# Tuning an antibody against ribosomal protein uL24

The target is large ribosomal subunit protein uL24 from Lactobacillus: MFVKTGDKVKVIAGSEKGKEGTVLSVNVKENRVVVKGVNMIKKATKASASNANGGVVETEGSIHASNVKVIAKAESNKD

The starting antibody Fv, numbered sequentially along each chain, is: VH: QITLKESGPTLVKPTQTLTLTCTFSGFSLTTEYTGVSWIRQPPGKALEWLASIEYDDDKRYNPSLKSRLTVTKDTSKNQVVLTMTNMDPVDTATYYCARQRVTTLNYWGQGTLVTVSS VL: DIQMTQSPSSLSTSVGDRVTITCRASQDVGKYVAWYQQKPGKAPKLLIYDASKLHSGVASRFSGSGSGTDFTFTISSLQPEDVATYFCQQSFQAPYTFGQGTKLEIK

Modelled complex:
């Protein structure tokens, strides 16, 4: 998979086109990535010991890897 | 040796279109993750990023100026061209081109002062 | 747009002193901050990229640190040739905004 966690990417297709962000995670089997600040979705949280009331949080949903291009590699940034 | 140089008019009248050419050597816009950015600096003020164009023709523009800016490249001539329409005295600044490597501006031209005055 | 708030706006200190300049981003920019030196009448020169990495040919007395929103640029021992204005820049999200600068002088 050409995209790795920690890479900086630009979204090149779809409703998020033009956004830039760091790859938070990669799903190789489904060829999808999670990019910080991209495809924000609302997710309900259950009540728990650490969050007695539960609630709704925003988090990044995945997008298909073909919709991004790498603009900076996590480990390759040379002058 | 990487060098960049800005060329174009140094005096334009309000409403005119400014065209600046960045001519560079020591690198090619065919190299992955390589681009050229345009930056300006009004006298005594902060730097303002204007636009960039990358090896794969990916273009980015400062949203506050997007309707006025166009950036193009000629890879065979090692040139990038910035066009800025409807110039106004507040656009008086030194204009720089710089090599963008990944996302940083690691080599800069000397800059050219463009004065917008009637 | 991501604002870069730089502090202090000016600084006067002595040769040999440690200099610290800070930059705060209005949003999380990860490590994507660069520091530039600009002498009067000259183009900026890249010193630090990716928050902490020294650009080729830059003296080791220059350093940077930080991630997220808070970034620090340091000159470990000020030299006479370091008189300049210093700028931070975020390179995380276009428009790639600069701080307003810190003018450094020797008293």
């Amino acid at each position: 998979m050409f995209v790795k966690t920690g890479d900086k990417v630009k979204v090149i297709a779809g409703s998020e086109k033009g956004k830039e962000g760091t790859v938070l995670s990669v799903n190789v089997k489904e060829n999808r990535v999670v990019v910080k600040g991209v495809n924000m979705i609302k997710k309900a949280t259950k009540a728990s010991a650490s969050n007695a009331n539960g609630g709704v949080v925003e988090t990044e949903g995945s997008i298909h890897a073909s919709n991004v291009k790498v603009i900076a590699k996590a480990e390759s940034n040379k002058d | 040796q990487i060098t960049l140089k800005e060329s174009g008019p140094t005096l334009v009248k309000p409403t005119q279109t400014l065209t600046l050419t960045c001519t560079f050597s020591g690198f090619s816009l065919t190299t992955e993750y390589t681009g050229v950015s345009w930056i300006r600096q009004p006298p005594g003020k902060a730097l303002e990023w204007l636009a960039s164009i990358e090896y794969d023709d990916d273009k980015r523009y400062n949203p506050s100026l997007k309707s006025r800016l166009t950036v193009t490249k000629d890879t065979s001539k090692n040139q990038v061209v910035l066009t800025m329409t409807n110039m106004d005295p507040v656009d008086t600044a030194t204009y720089y081109c710089a090599r963008q490597r990944v996302t940083t501006l690691n080599y800069w031209g000397q800059g050219t002062l463009v004065t917008v005055s009637s | 747009d991501i604002q870069m708030t730089q502090s202090p706006s000016s600084l006067s200190t002595s040769v040999g002193d440690r200099v610290t300049i800070t930059c705060r981003a209005s949003q999380d920019v990860g490590k994507y901050v660069a520091w530039y030196q600009q002498k009067p009448g000259k183009a900026p020169k890249l010193l630090i990229y990716d928050a902490s990495k020294l650009h080729s040919g830059v003296a080791s007395r220059f350093s940077g640190s930080g991630s997220g929103t808070d970034f620090t640029f340091t000159i470990s021992s000020l030299q006479p040739e370091d008189v300049a204005t210093y700028f931070c820049q975020q390179s995380f999200q276009a428009p790639y905004t600069f701080g307003q600068g810190t003018k450094l002088e020797i008293k």

All structures and binding outcomes here are computational estimates, and none has been measured.

## Heavy-chain CDR2 and light-chain CDR3

The first mutant pairs heavy-chain Asp58Gln with Lys59Asp. The predicted effect on affinity is strongly detrimental. Asp58, in CDR2, originally forms salt bridges with target Lys10 and Lys69, while its neighbour Lys59 only grazes target Lys10. The mutant cannot be placed reliably on the target. Taking a negative charge away from those lysines is a plausible cause, though either mutation could contribute.

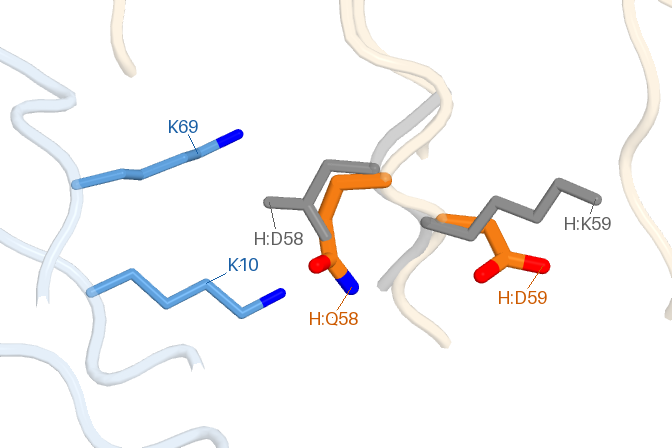
Heavy-chain Asp58Gln and Lys59Asp are overlaid on the earlier pose, with old side chains in gray, new ones in orange, and target Lys10 and Lys69 in blue. In every panel, a dashed line is a polar contact in that particular model; the discussion ignores those that don't recur across predictions.

The light-chain Phe92Tyr mutant's predicted affinity rises above that of the starting design. In CDR3, Phe92 rests against target Gly21 and makes a backbone hydrogen bond to target Lys8. Tyrosine keeps these contacts, packs against Lys8 as well, and hydrogen-bonds to the backbone of target Thr22 and Lys36. Its hydroxyl seems to find polar partners that phenylalanine cannot use. This becomes the best design so far.

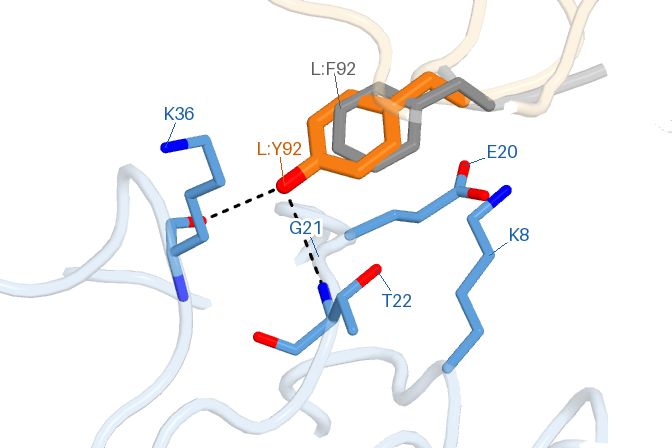
Light-chain Phe92Tyr is shown with target Lys8, Glu20, Gly21, Thr22 and Lys36.

The modelled effect of light-chain Ser91Arg and Tyr92Leu on binding, judged against the best design so far, is a large reduction. Both original residues make backbone hydrogen bonds to target Lys8, and no convincing complex emerges after the swap. Arginine may bring too much bulk and positive charge near that lysine, but its effect cannot be separated from the loss of the tyrosine.

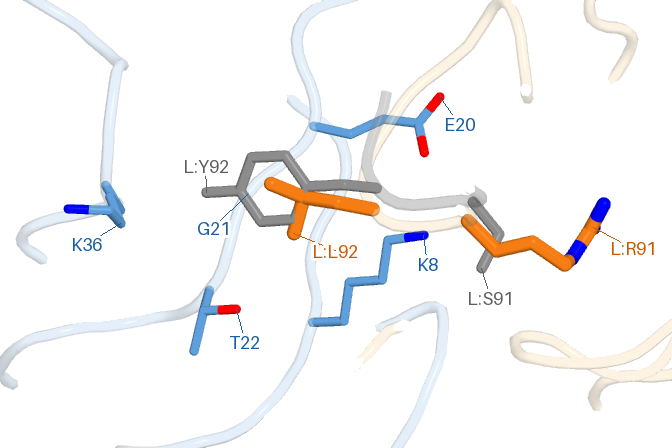
Light-chain Ser91Arg and Tyr92Leu appear with target Lys8, Glu20, Gly21, Thr22 and Lys36.

If the binder is given heavy-chain Asp58Asn and Val102Pro, it is expected to bind far worse. Asp58 pairs with target Lys10 and Lys69, and Val102, in CDR3, sits against target Ala72. The mutant's position is too uncertain to read new contacts. Asparagine keeps aspartate's shape without its charge, while proline restricts the backbone, so either could be responsible.

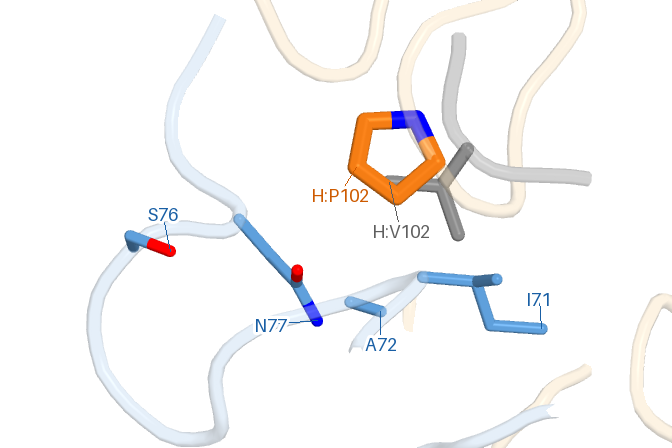
Heavy-chain Val102Pro is shown beside target Ile71, Ala72, Ser76 and Asn77.

For heavy-chain Arg60Asn with Thr104Glu, the computed effect on affinity is severely detrimental. Arg60, in CDR2, forms a salt bridge with target Glu20, whereas Thr104, in CDR3, has no consistent partner. No dependable binding arrangement remains. Asparagine is shorter and neutral, so the lost salt bridge is the obvious suspect, although the new glutamate may also interfere.

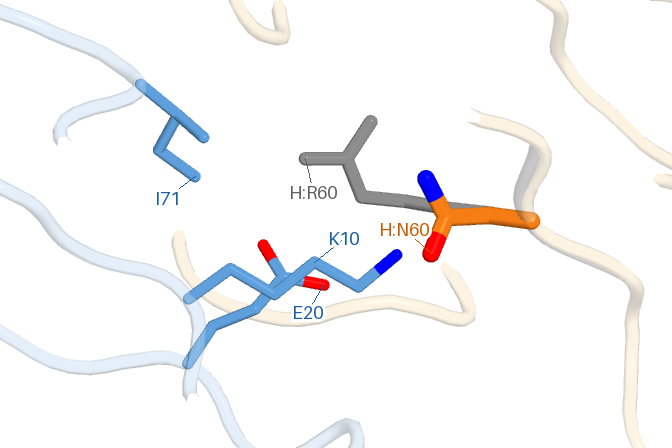
Heavy-chain Arg60Asn is laid onto the earlier pose near target Lys10, Glu20 and Ile71.

With heavy-chain Glu54Asp and Arg60Glu, predicted affinity sinks far below that of the best design so far. Glu54 normally reaches target Lys69. Arg60 lies near the like charge of target Lys10, which makes a charge reversal look attractive, but it also pairs with target Glu20, which a glutamate would repel. The mutant has no clear placement, perhaps because of that repulsion, the shorter reach of Asp54, or both.

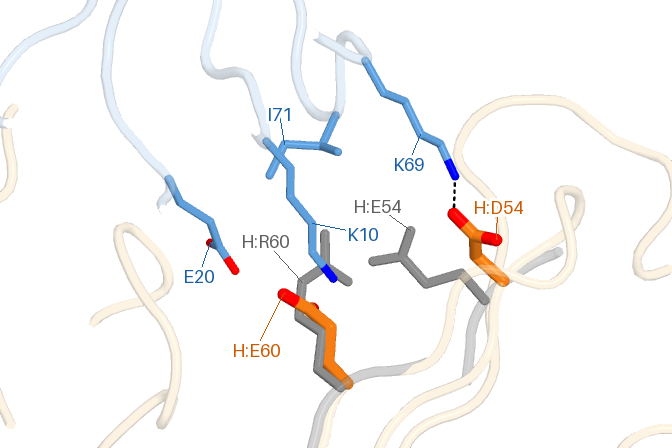
Heavy-chain Glu54Asp and Arg60Glu appear with target Lys10, Glu20, Lys69 and Ile71.

The predicted effect of light-chain Ser91Gln on binding is a large reduction from the best design so far. Ser91 makes a backbone hydrogen bond to target Lys8, and this mutation alone leaves the complex unresolved. Glutamine has the same backbone atoms to offer, so the likely problem is room: a longer side chain may push the loop out of position.

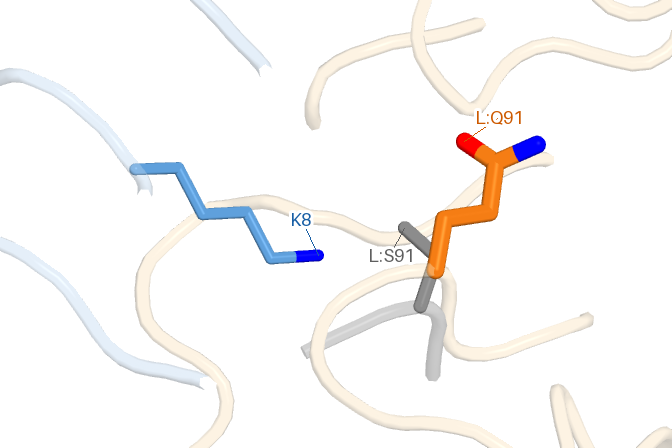
Light-chain Ser91Gln is shown with target Lys8.

Given light-chain Tyr92Thr, the binder is expected to hold the target much less well. Tyr92 lies against target Lys8 and Gly21 and reaches the backbone of target Thr22 and Lys36, while the threonine version yields no trustworthy complex. Threonine is short, polar and branched close to the backbone, so it may cover this surface poorly or distort the loop.

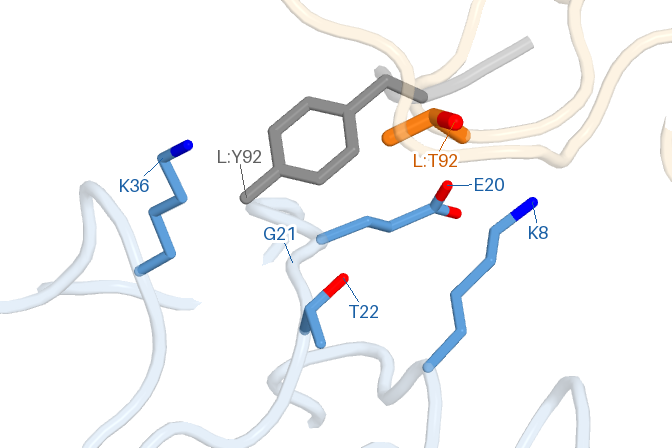
Light-chain Tyr92Thr is drawn with target Lys8, Glu20, Gly21, Thr22 and Lys36.

Heavy-chain Asp58Pro with Arg99Ala has a strongly detrimental effect on predicted affinity. Arg99, in CDR3, only brushes target Asp79, while Asp58 holds target Lys10 and Lys69. The new contacts cannot be assigned with confidence. Every mutant that removes the charge at position 58 has fared badly, which suggests it matters, though each carries a second mutation.

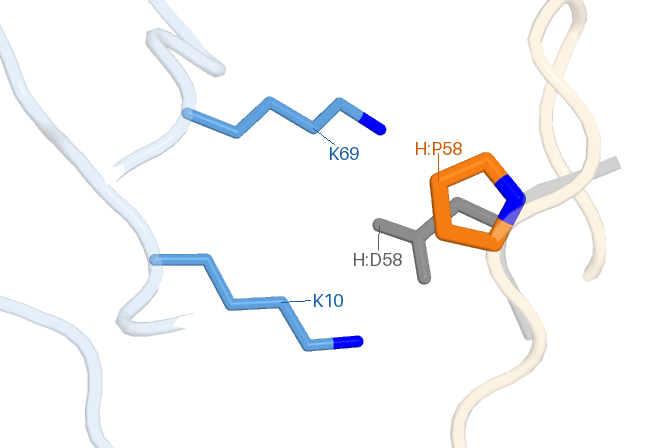
Heavy-chain Asp58Pro is overlaid on the earlier pose beside target Lys10 and Lys69.

## The light-chain loops around target Glu20, Thr22 and Lys36

The light-chain Asp28Gly mutant's computed affinity falls far below that of the best design so far. Asp28, in CDR1, lies against target Lys36 and forms a salt bridge with it. With glycine, the antibody finds no well-defined position. Losing the charge pair probably hurts, and glycine may also loosen the loop.

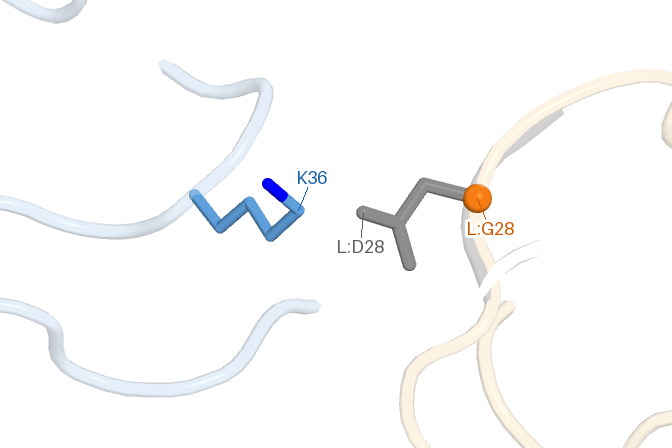
Light-chain Asp28Gly is laid onto the earlier pose next to target Lys36.

The modelled effect of light-chain Ala94Asn on binding, judged against the best design so far, is about neutral. Ala94, in CDR3, makes a backbone hydrogen bond to target Glu20, which asparagine only skims. Meanwhile, heavy-chain Lys59 gains a backbone hydrogen bond to target Lys10. The loss and gain may offset each other, and Ala94 stays.

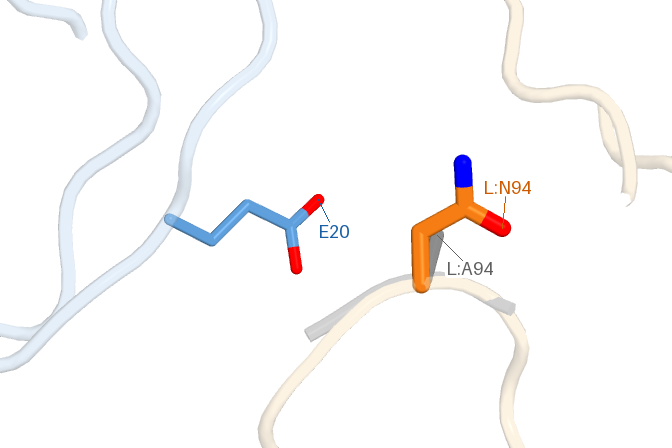
Light-chain Ala94Asn is shown with target Glu20.

If the binder is given light-chain Gly30Asp, it is predicted to bind better. Gly30, in CDR1, has no lasting contact with the target. Aspartate adds a hydrogen bond to target Thr22 and a salt bridge with target Lys36, the lysine that light-chain Asp28 also engages. A small acid appears well suited to this polar, positively charged patch. Gly30Asp joins Phe92Tyr in the best design so far.

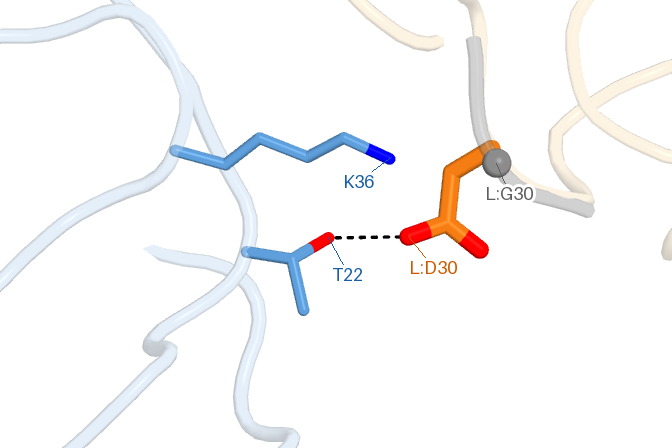
Light-chain Gly30Asp appears with target Thr22 and Lys36.

## Side-chain fit across the heavy-chain and light-chain contacts

For heavy-chain Tyr33Trp with light-chain Asp28Glu, both in CDR1 loops, the expected effect on affinity is detrimental. Tryptophan keeps tyrosine's packing against target Val70 and Ile71 and extends to target Lys73, while light-chain Tyr32 gains contact with target Ala72. However, Glu28 touches target Lys36 without the old salt bridge. Light-chain Asp30 loses its salt bridge to that lysine too, light-chain Tyr92 loses its bond to the lysine's backbone, and heavy-chain Arg101 comes away from target Asp79. The disruption around Lys36 may outweigh the extra packing, though neither mutation is tested alone.

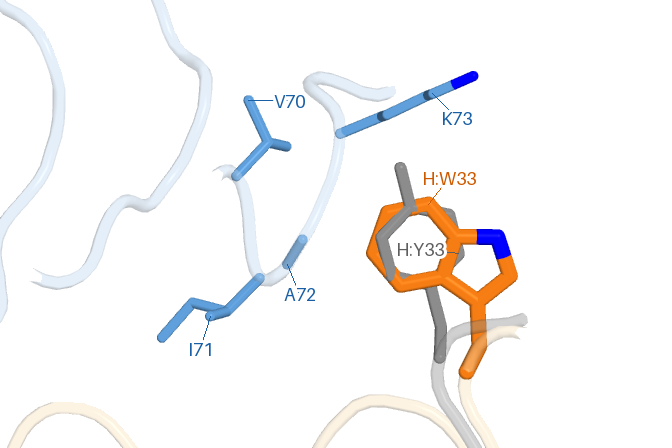
Heavy-chain Tyr33Trp is shown with target Val70, Ile71, Ala72 and Lys73.

With light-chain Tyr92Leu and Gln93Tyr, modelled affinity drops far below that of the best design so far. Leu92 retains only the backbone hydrogen bond to target Lys8. Tyr93 still lies against target Glu20 but lacks glutamine's hydrogen bonds to the backbone of target Gly18 and Glu20. Light-chain Ala94 also loses its bond to Glu20, and light-chain Tyr96 its packing there. New hydrogen bonds, from heavy-chain Thr103 to target Lys8 and from light-chain Tyr32 to target Thr22, apparently do not compensate. A bulky ring at position 93 may unsettle the network around Glu20.

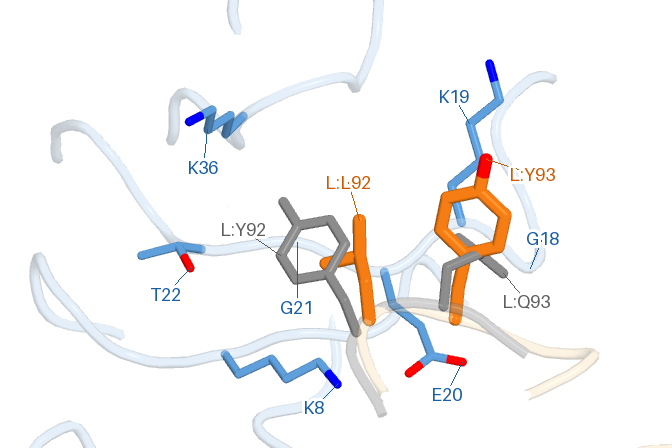
Light-chain Tyr92Leu and Gln93Tyr appear with target Lys8, Gly18, Lys19, Glu20, Gly21, Thr22 and Lys36.

The computed effect of heavy-chain Asp58Glu on binding, set against the best design so far, is a reduction. Glutamate preserves the salt bridges with target Lys10 and Lys69, and the only loss is elsewhere, where heavy-chain Arg101 stops packing against target Asp79. The local contacts do not explain the result. Possibly the longer side chain has to strain to make the same pairings.

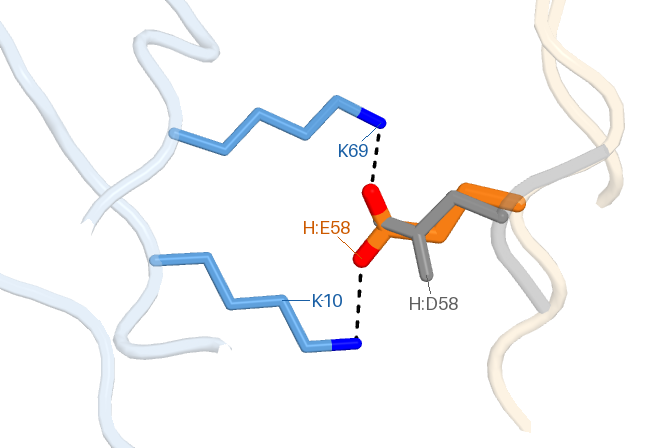
Heavy-chain Asp58Glu is drawn with target Lys10 and Lys69.

Given light-chain Tyr49Trp and Tyr92Leu, the binder is expected to bind the target better. Tyr49, a framework residue, hardly reaches target Lys78, whereas tryptophan settles against target Asn77. Leu92 again keeps only the backbone bond to target Lys8, and light-chain Tyr32 again picks up a hydrogen bond to target Thr22. Both mutations are carried forward, and neither can take sole credit. Leucine is evidently tolerated here, which points to Ser91Arg and Gln93Tyr as the likelier culprits in its earlier pairings.

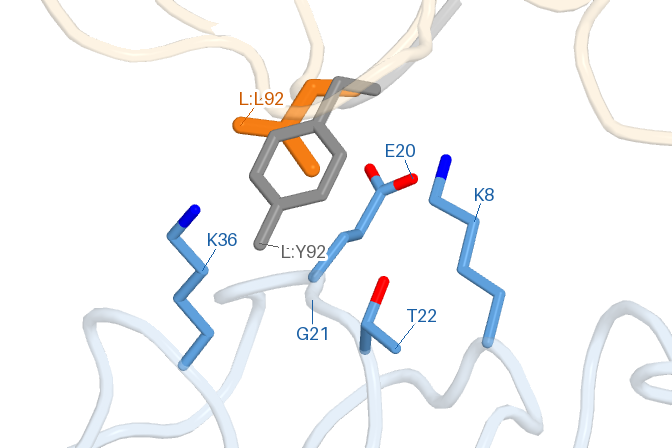
Light-chain Tyr92Leu is shown with target Lys8, Glu20, Gly21, Thr22 and Lys36.

For heavy-chain Val102Ala, essentially no effect on affinity is expected. Valine packs against target Ala72, while alanine makes only glancing contact with target Ile71, Ala72 and Ser76. That packing seems to contribute little, but trimming it brings no gain, so valine stays.

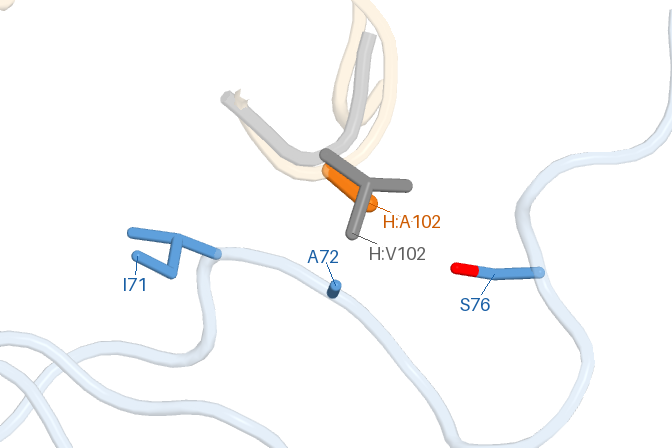
Heavy-chain Val102Ala appears beside target Ile71, Ala72 and Ser76.

The light-chain Tyr32Met mutant's predicted affinity sinks below that of the best design so far. In CDR1, Tyr32 lies against target Lys8 and hydrogen-bonds to target Thr22. Methionine keeps the packing but has no hydroxyl, and the missing hydrogen bond probably accounts for the decline. Tyrosine is retained.

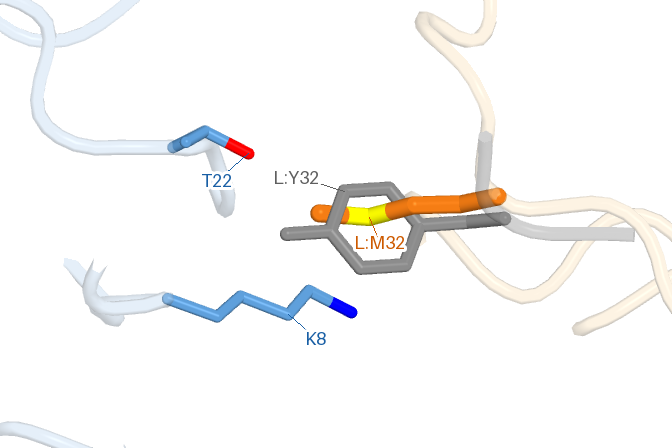
Light-chain Tyr32Met is shown with target Lys8 and Thr22.

## The whole interface

The best design overall carries light-chain Gly30Asp, Tyr49Trp and Tyr92Leu. Its interface is modelled with confidence, and it is predicted to bind far better than the start.

Its sequence is: VH: QITLKESGPTLVKPTQTLTLTCTFSGFSLTTEYTGVSWIRQPPGKALEWLASIEYDDDKRYNPSLKSRLTVTKDTSKNQVVLTMTNMDPVDTATYYCARQRVTTLNYWGQGTLVTVSS VL: DIQMTQSPSSLSTSVGDRVTITCRASQDVDKYVAWYQQKPGKAPKLLIWDASKLHSGVASRFSGSGSGTDFTFTISSLQPEDVATYFCQQSLQAPYTFGQGTKLEIK

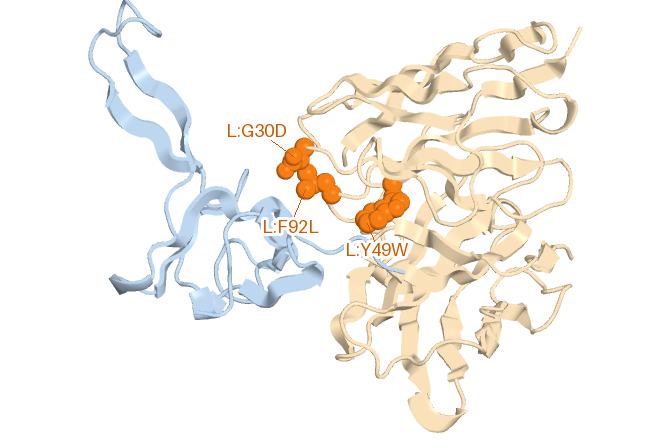
The whole complex shows the target in pale blue and the binder in pale orange, with side chains that differ from the start as orange spheres.

On this lysine-rich target, the predictions favor acids of the right length. Heavy-chain Glu54, Asp56 and Asp58 gather around target Lys69, with Asp58 also holding target Lys10. Light-chain Asp28 pairs with target Lys36, while light-chain Asp30 ends up keeping just its hydrogen bond to target Thr22. Target Glu20 calls for different partners: a positive charge at heavy-chain Arg60 and hydrogen bonds from light-chain Gln93 and Tyr96.

Around these, the favored design places aromatic rings: heavy-chain Tyr33 on target Val70 and Ile71, light-chain Tyr32 on target Lys8 and Thr22, and light-chain Trp49 on target Asn77. Near target Lys8, the predictions prefer a small serine at light-chain position 91, followed at 92 by tyrosine or, together with Trp49, leucine. Light-chain position 94 and heavy-chain position 102 allow some variation.

The predictions argue against removing or lengthening the aspartates at heavy-chain 58 and light-chain 28, or replacing heavy-chain Arg60, though much of that evidence comes from paired mutations. In the light chain, they also disfavor extra bulk at 91 or 93, threonine at 92 and methionine at 32.